# Antibody variants against 3-phosphoglycerate kinase

Target, 3-phosphoglycerate kinase from Pseudomonadaceae: MRTFAAATLLLSCLMPAAAQAFPIDLQSQFDGVTVEAETTDMSNIATVLLRNTGNTAALCEATFVNGPERPTPRRVKLAAGESTTISQSFLRAITRVRVTLNCHAS

Starting antibody Fv, with heavy (HC) and light (LC) chains each numbered sequentially: VH: QVQLVQSGAEVKKPGASVKVSCKASGYTFTASVMHWVRQAPGQGLEWMGRIIVSLGLAKYAPRLQDRVTMTRDTSTSTVYMELSSLRSEDTAVYYCARLYLAKGPYWGQGTTVTVSS VL: DVVMTQSPLSLPVTLGQPASISCKSSQSLLDDNGKQKLNWFQQRPGQSPRRLIYEVSNRSSGVPDRFSGSGSGTDFTLKISRVEAEDVGVYYCMQNVRDPRTFGQGTRLEIK

The two are predicted to dock like this:
Amino acid sequence: MRTFAAATLLLSCLMPAAAQAFPIDLQSQFDGVTVEAETTDMSNIATVLLRNTGNTAALCEATFVNGPERPTPRRVKLAAGESTTISQSFLRAITRVRVTLNCHAS
Amino acid sequence: QVQLVQSGAEVKKPGASVKVSCKASGYTFTASVMHWVRQAPGQGLEWMGRIIVSLGLAKYAPRLQDRVTMTRDTSTSTVYMELSSLRSEDTAVYYCARLYLAKGPYWGQGTTVTVSS
Amino acid sequence: DVVMTQSPLSLPVTLGQPASISCKSSQSLLDDNGKQKLNWFQQRPGQSPRRLIYEVSNRSSGVPDRFSGSGSGTDFTLKISRVEAEDVGVYYCMQNVRDPRTFGQGTRLEIK
């Protein structure tokens, strides 16, 4: 078993910690389409990666929420086999982002 | 077929830098996240960081963040990892990997970096 | 950081017998969607790792059904119902919920 070197304790209570990863809750509903979705966070940005793995074009709407921050929903059309990303930044501190993703056949 | 093909082995001296490439094919490059993971000889896996390809933005493991840079070139579908101020403990196999998505993650073949005087 | 702790670290197994590997996380791996982002990887000698199991219990494509995953919260298990010679290697659990992404120490499976 390897022992890690002892961490140096610094008095840093006056500075905020480095930005932390935040959870992204993804609730998705797909009607008549097959869409894969994945989320990832970076700094103050929540990203949804989408891929239409079906044979039918999909219309997708993503709604991002960070507490009281509720930006205008984003809409994309995905042809069969098409991929895209949707990224949303927030001004308020983030502890959790909720994403509602609705896709249906177009 | 998804493929991640990495650049060849490198031998470096302490204090130098190394830049490893990872060329992706078989999927939409910009709709992905690429991770870098390394493995020192006889040791386990260490996550180094990730890059959101569409944004060109990366986040690094805290232990490495002052020495590592990840970038991408969308025209060649290639991700790069550069590690500076090399030390002997940076001797490892370096992997690029897609770690998300239900359809199998893919790992590059690995790039051996040896740091020796 | 989320600490991932595997046991045992060395697992000699008689061919054809079951094997079980434990992974414990220092924090819950449950995300707000009810998913638990716990993955299992296998690394055969001289090879890149490959994913066996994602989200606790889902087998990746091409993984034999003798591999199964279970668990919840902070306690997770990988089971091999009948160990075959090709199963020799090191097994890692990984959490994919929080940066930095972290791996267990690895469990080296050997045929005795």

Nothing here is measured in a lab: every structure and outcome is a computed prediction.

## LC aspartate 32 to arginine

With the starting design as the reference, what does swapping LC aspartate 32 to arginine do?

Prediction: The variant ranks about the same. In CDR-L1, Asp32 forms a salt bridge with target Arg96 and a backbone hydrogen bond to target Asp25, whose negative charge lies close to its own. Arginine still rests against Asp25 but loses both bonds and sits near the positive Arg96, apparently trading one repulsion for another.

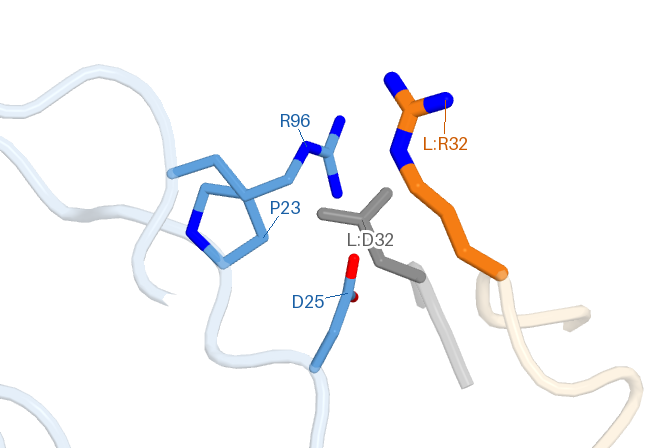
LC aspartate 32 (gray) to arginine (orange), with target Pro23, Asp25 and Arg96 in blue. Throughout, dashed lines are the polar contacts of just the one model drawn; the text follows the consensus of the predictions, so the two can differ.

## LC aspartate 32 to phenylalanine

How does LC aspartate 32 to phenylalanine compare?

Prediction: Predicted affinity is essentially unchanged. The ring lies against target Asp25 and Gln27, without the aspartate's salt bridge or hydrogen bond. New packing and relief from repulsion may offset those losses.

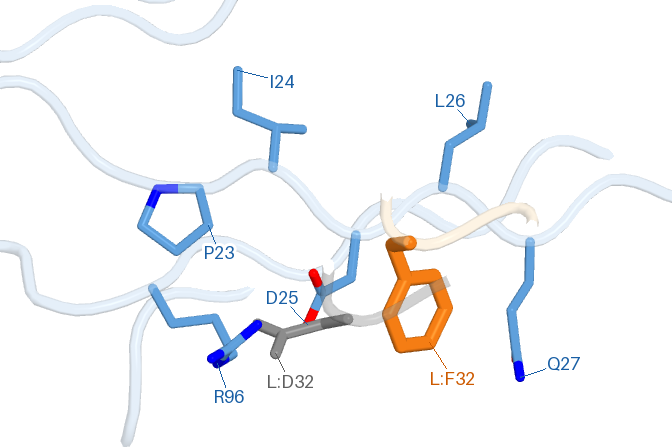
LC aspartate 32 to phenylalanine, beside target Asp25, Gln27 and Arg96.

## HC threonine 28 to leucine

What follows from HC threonine 28 to leucine, in CDR-H1?

Prediction: This variant ranks far worse. Thr28 only grazes target Ser83, yet with leucine the antibody cannot be placed reliably on the target. So slight a contact does not explain so large a loss.

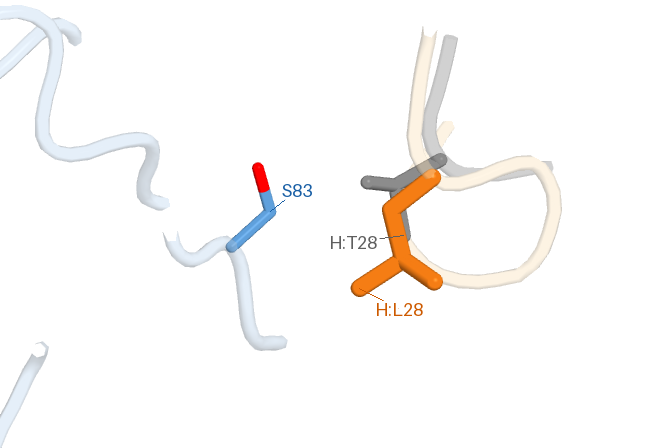
HC threonine 28 to leucine, near target Ser83.

## LC asparagine 33 to aspartate

How does LC asparagine 33 to aspartate fare?

Prediction: Predicted affinity decreases. Asn33, in CDR-L1, sits against target Asp25 and Leu26 and hydrogen-bonds to the Leu26 backbone. The variant's contacts are uncertain, but aspartate lacks the amide's hydrogen-bond donor and would bring a negative charge next to Asp25. Either could account for the drop.

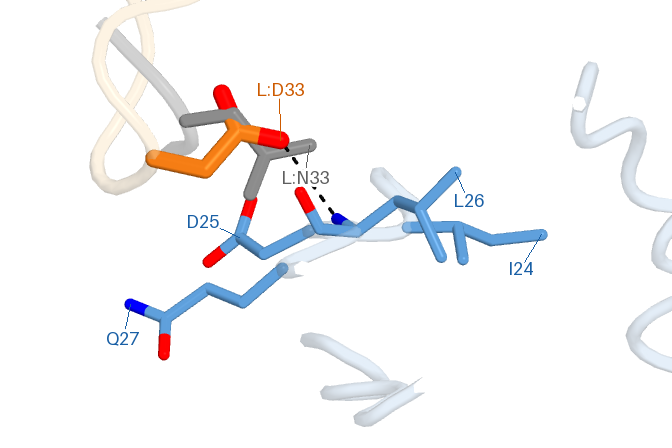
LC asparagine 33 to aspartate, with target Ile24 through Gln27.

## HC isoleucine 52 to phenylalanine

In CDR-H2, what is the effect of HC isoleucine 52 to phenylalanine?

Prediction: The swap causes a large decrease in predicted affinity. Ile52 fits against target Thr40 and Met42, while the variant has no dependable binding geometry. A rigid aromatic ring is probably too bulky for this space.

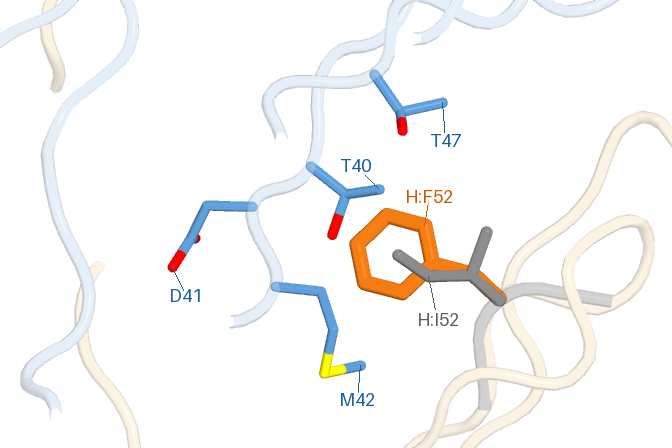
HC isoleucine 52 to phenylalanine, overlaid on the reference pose near target Thr40, Met42 and Thr47.

## HC leucine 55 to phenylalanine

Where does HC leucine 55 to phenylalanine rank?

Prediction: It ranks far worse than the reference. Leu55, also in CDR-H2, makes a hydrophobic contact with target Ile45. The ring's placement is unresolved, but the result suggests that shape matters here as well as hydrophobicity.

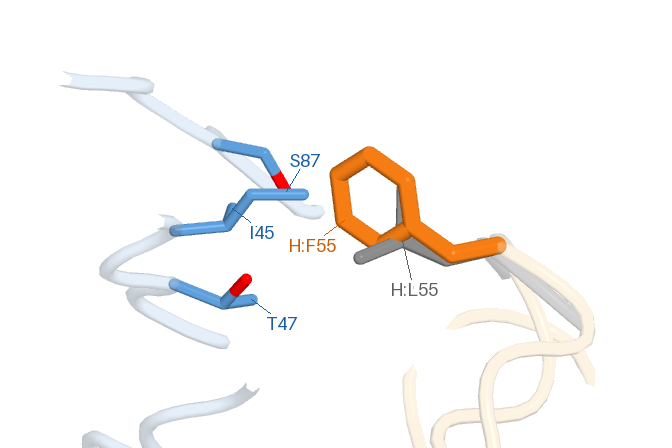
HC leucine 55 to phenylalanine, overlaid on the reference pose with target Ile45, Thr47 and Ser87.

## HC lysine 59 to phenylalanine

What happens with HC lysine 59 to phenylalanine?

Prediction: Predicted affinity decreases sharply. This CDR-H2 lysine leans on target Met42 and hydrogen-bonds to the backbone of target Ala19. No trustworthy complex emerges for the variant. Phenylalanine has neither the flexible stem nor the charged tip, which may explain the loss.

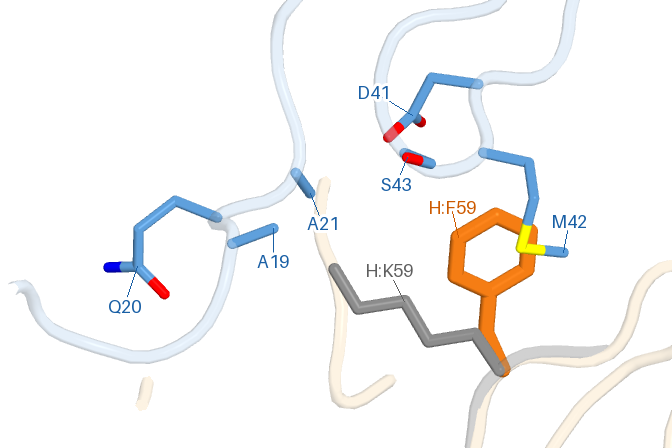
HC lysine 59 to phenylalanine, overlaid on the reference pose beside target Ala19, Asp41 and Met42.

## HC valine 33 to alanine

How does the design respond to HC valine 33 to alanine?

Prediction: It ranks much worse. Val33, in CDR-H1, touches both Thr40 and Leu49 on the target's strands. The variant's position is uncertain, but removing two methyl groups plausibly leaves a gap against this surface.

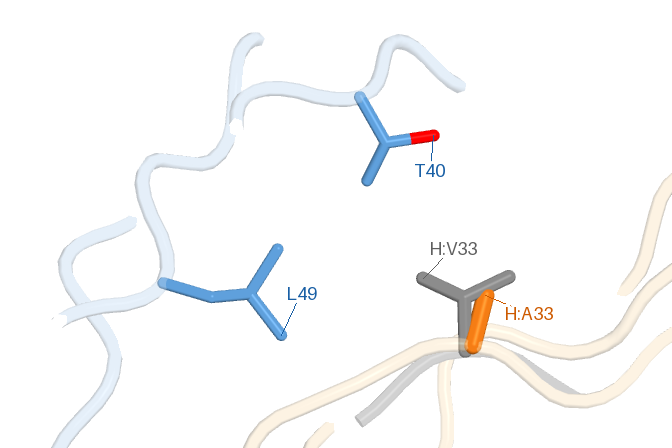
HC valine 33 to alanine, overlaid on the reference pose with target Thr40 and Leu49.

## HC arginine 50 to glutamine, leucine 55 to tyrosine, leucine 57 to phenylalanine and alanine 58 to glutamate

What do these four CDR-H2 swaps do together?

Prediction: Predicted affinity decreases greatly. In the reference, HC Arg50 hydrogen-bonds to target Thr40 and the Asp41 backbone, and forms a salt bridge with Asp41. HC Leu55 meets target Ile45, while HC Leu57 covers target Met42, which HC Ala58 just brushes.

The variant gives no reliable arrangement, and no single swap can be blamed. Tyrosine is one suspect, since phenylalanine alone at HC 55 also ranks far worse.

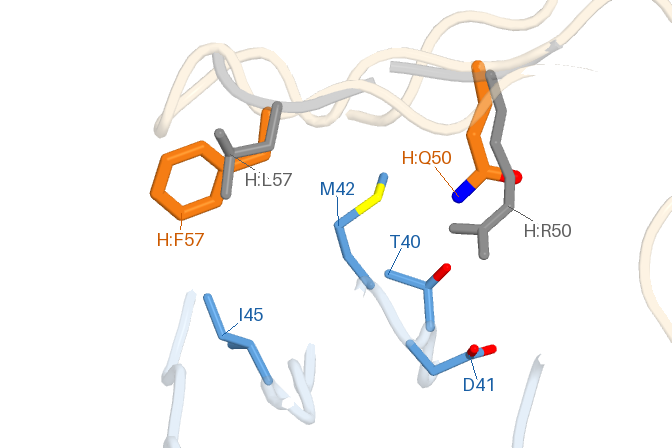
HC arginine 50 to glutamine and leucine 57 to phenylalanine, overlaid on the reference pose with target Thr40, Asp41, Met42 and Ile45.

## LC asparagine 33 to tryptophan

What comes of LC asparagine 33 to tryptophan?

Prediction: The ranking holds about level. Tryptophan spreads over target Asp25, Leu26 and Gln27, and hydrogen-bonds to the backbone of Asp25 instead of Leu26. Elsewhere, LC Lys37 gains a hydrogen bond to the target Ile24 backbone, but LC Arg98 nears the like-charged target Arg96 and HC Leu55 leaves target Ile45.

Gains and losses seem to cancel. Unlike aspartate, tryptophan is a neutral hydrogen-bond donor, which may be why it is tolerated.

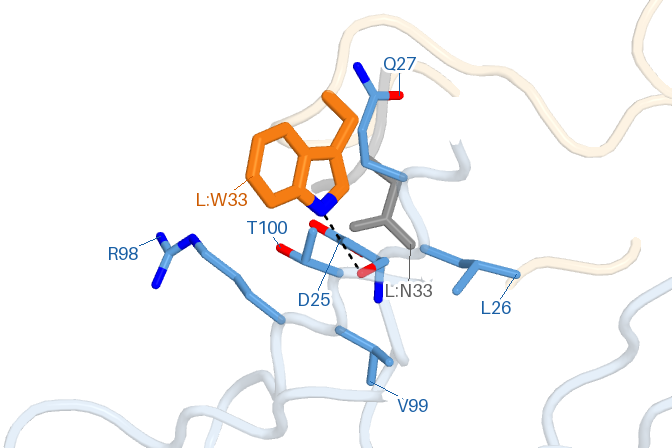
LC asparagine 33 to tryptophan near target Asp25, Leu26 and Gln27, with the reference overlaid on the variant's pose.

## HC leucine 101 to glutamate

In CDR-H3, how does HC leucine 101 to glutamate fare?

Prediction: There is a steep decrease in predicted affinity. Leu101 lightly touches target Glu36 and Glu38. The variant cannot be positioned with confidence, but repulsion from these two acidic residues is a likely cause.

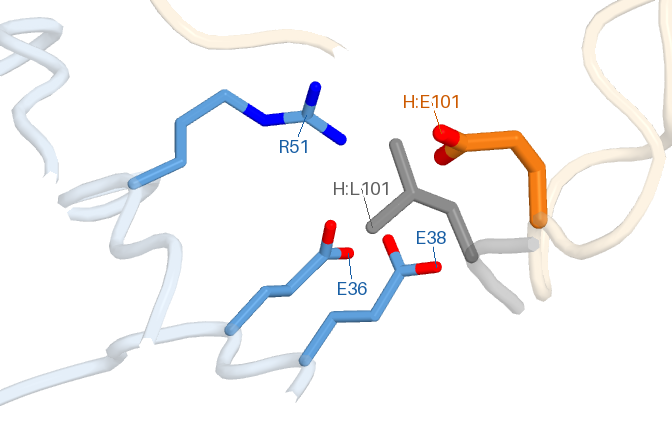
HC leucine 101 to glutamate, overlaid on the reference pose with target Glu36, Glu38 and Arg51.

## HC lysine 59 to tryptophan

How does HC lysine 59 to tryptophan compare with the reference?

Prediction: It ranks worse, so the starting design remains the reference. Whether anything replaces the lysine's contacts with target Ala19 and Met42 is unclear. Tryptophan costs less than the smaller phenylalanine, so losing the flexible, charged side chain seems a better explanation than bulk alone.

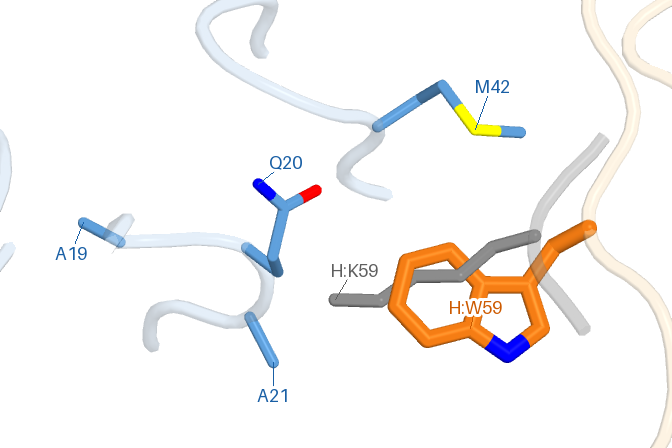
HC lysine 59 to tryptophan, beside target Ala19, Gln20, Ala21 and Met42.

## HC isoleucine 52 to leucine

What happens with HC isoleucine 52 to leucine?

Prediction: Predicted affinity increases greatly, and this variant becomes the reference. Leucine keeps the contacts with target Thr40 and Met42 and also reaches Thr47. In the other chain, LC Asn33 gains contact with target Gln27.

Leucine is the same size as isoleucine but branches one carbon farther from the backbone. Together with the phenylalanine result, this suggests a snug site that is selective for shape.

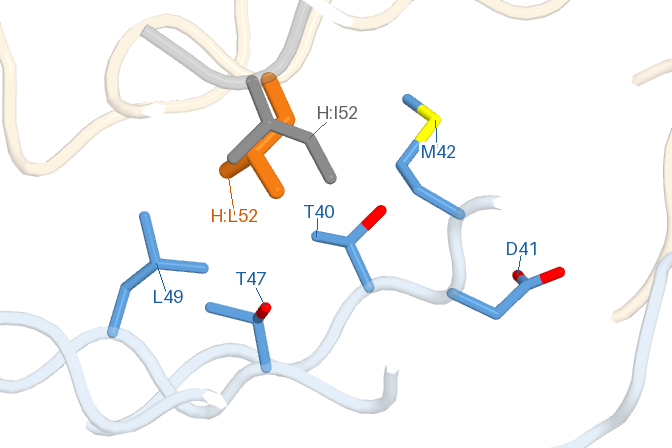
HC isoleucine 52 to leucine, among target Thr40, Met42, Thr47 and Leu49.

## LC aspartate 32 to serine

Where does LC aspartate 32 to serine rank?

Prediction: It ranks better and is carried forward alongside HC Leu52. In the reference with Leu52, LC Asp32 pairs with target Arg98 but still lies near the like-charged target Asp25. Serine gives up the salt bridge and hydrogen-bonds to target Asp25 and the Ile24 backbone. LC Asp31 also ceases to crowd Asp25, although HC Ala102 and Lys103 lose contact with target Glu36.

The small hydroxyl appears to turn a repulsion into a hydrogen bond, which neither arginine nor phenylalanine forms when placed here in the starting design.

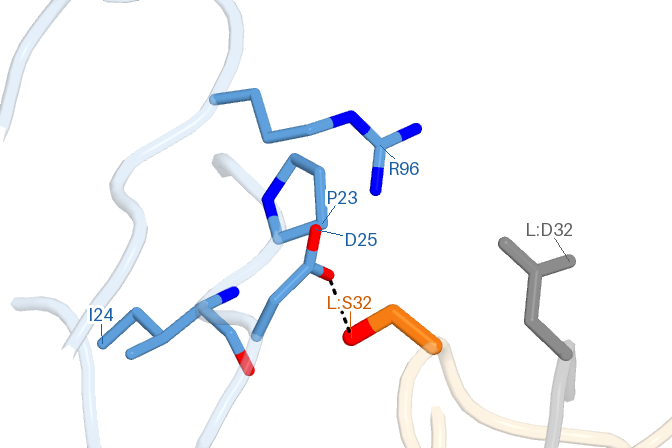
LC aspartate 32 to serine near target Ile24, Asp25 and Arg96, with the earlier binder overlaid on the variant's pose.

## HC tyrosine 100 to tryptophan, leucine 101 to phenylalanine and proline 105 to alanine, with LC serine 60 to alanine

What is the combined effect of these four swaps?

Prediction: Predicted affinity increases, and all four join the reference. In CDR-H3, Tyr100 lies against target Glu38, whereas Trp100 meets the hydrophobic target Leu49. HC Leu101 only skims Glu38, but Phe101 stretches along target Glu36, Ala37 and Glu38, and its backbone hydrogen-bonds to Glu38. HC 105 and LC 60 make no lasting target contact before or after.

Elsewhere, HC Ser54 settles against target Thr85, and HC Arg50 loses its salt bridge to target Asp41. Broader aromatic packing on the strands is a plausible reason for the gain, but no variant isolates any of these swaps.

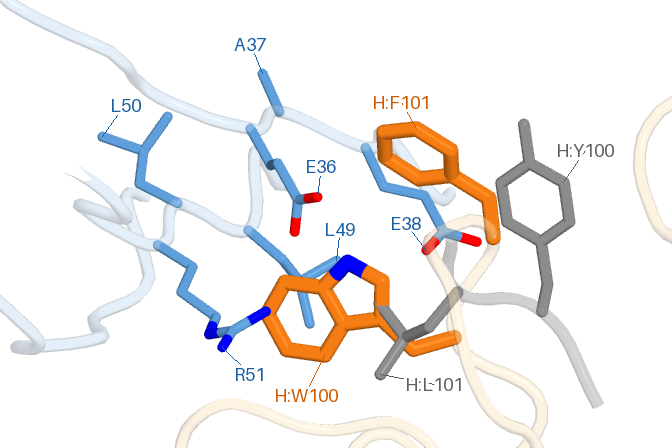
HC leucine 101 to phenylalanine and tyrosine 100 to tryptophan, with target Glu36, Ala37, Glu38 and Leu49.

## HC arginine 50 to threonine

How does the design respond to HC arginine 50 to threonine?

Prediction: Predicted affinity stays about the same, and the reference keeps arginine. Threonine retains contact with target Met42 but loses the hydrogen bonds to target Thr40 and the Asp41 backbone, and HC Ser54 no longer rests on target Thr85. HC Lys59 picks up a bond to the Asp41 backbone, which may compensate.

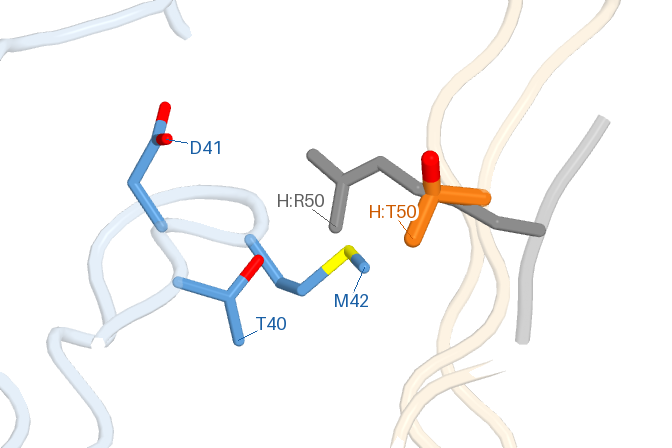
HC arginine 50 to threonine, beside target Thr40, Asp41 and Met42.

## What this target wants from a binder

The best design ranks far better than the start and has a confidently predicted interface. It carries HC Leu52, Trp100, Phe101 and Ala105, with LC Ser32 and Ala60.

Its sequence: VH: QVQLVQSGAEVKKPGASVKVSCKASGYTFTASVMHWVRQAPGQGLEWMGRILVSLGLAKYAPRLQDRVTMTRDTSTSTVYMELSSLRSEDTAVYYCARLWFAKGAYWGQGTTVTVSS VL: DVVMTQSPLSLPVTLGQPASISCKSSQSLLDSNGKQKLNWFQQRPGQSPRRLIYEVSNRASGVPDRFSGSGSGTDFTLKISRVEAEDVGVYYCMQNVRDPRTFGQGTRLEIK

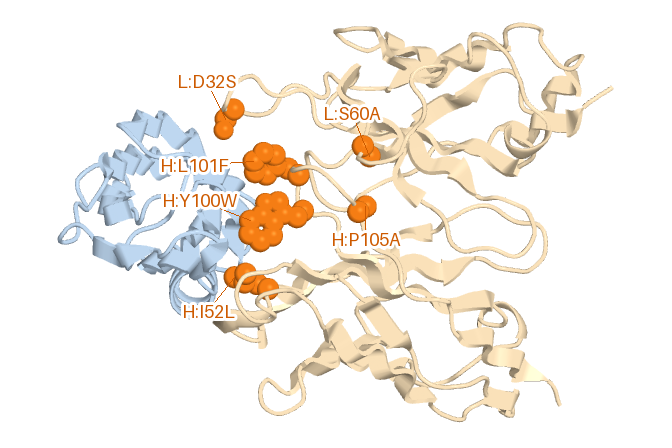
The whole final complex, with the target pale blue, the binder pale orange and side chains that differ from the start as orange spheres.

The predictions favor closely fitted aliphatic side chains on the target strands around Thr40, Met42, Ile45 and Thr47. HC Leu52, Leu55 and Leu57 cover this patch, with Leu52 giving the largest gain. Nearby, they prefer lysine to aromatics at HC 59, while HC 50 accepts arginine or threonine in the best design.

Along target Glu36 to Glu38 and Leu49, the predictions favor HC Trp100 and Phe101, though only as part of a group of swaps. Around target Ile24 to Leu26, they favor neutral hydrogen-bond donors: serine at LC 32, and asparagine or tryptophan at LC 33.

They disfavor aromatic rings at HC 52 and 55, trimming HC Val33 to alanine and, for unclear reasons, leucine at HC 28. They also weigh against negative charge at HC 101 or LC 33, where the target already presents acidic side chains.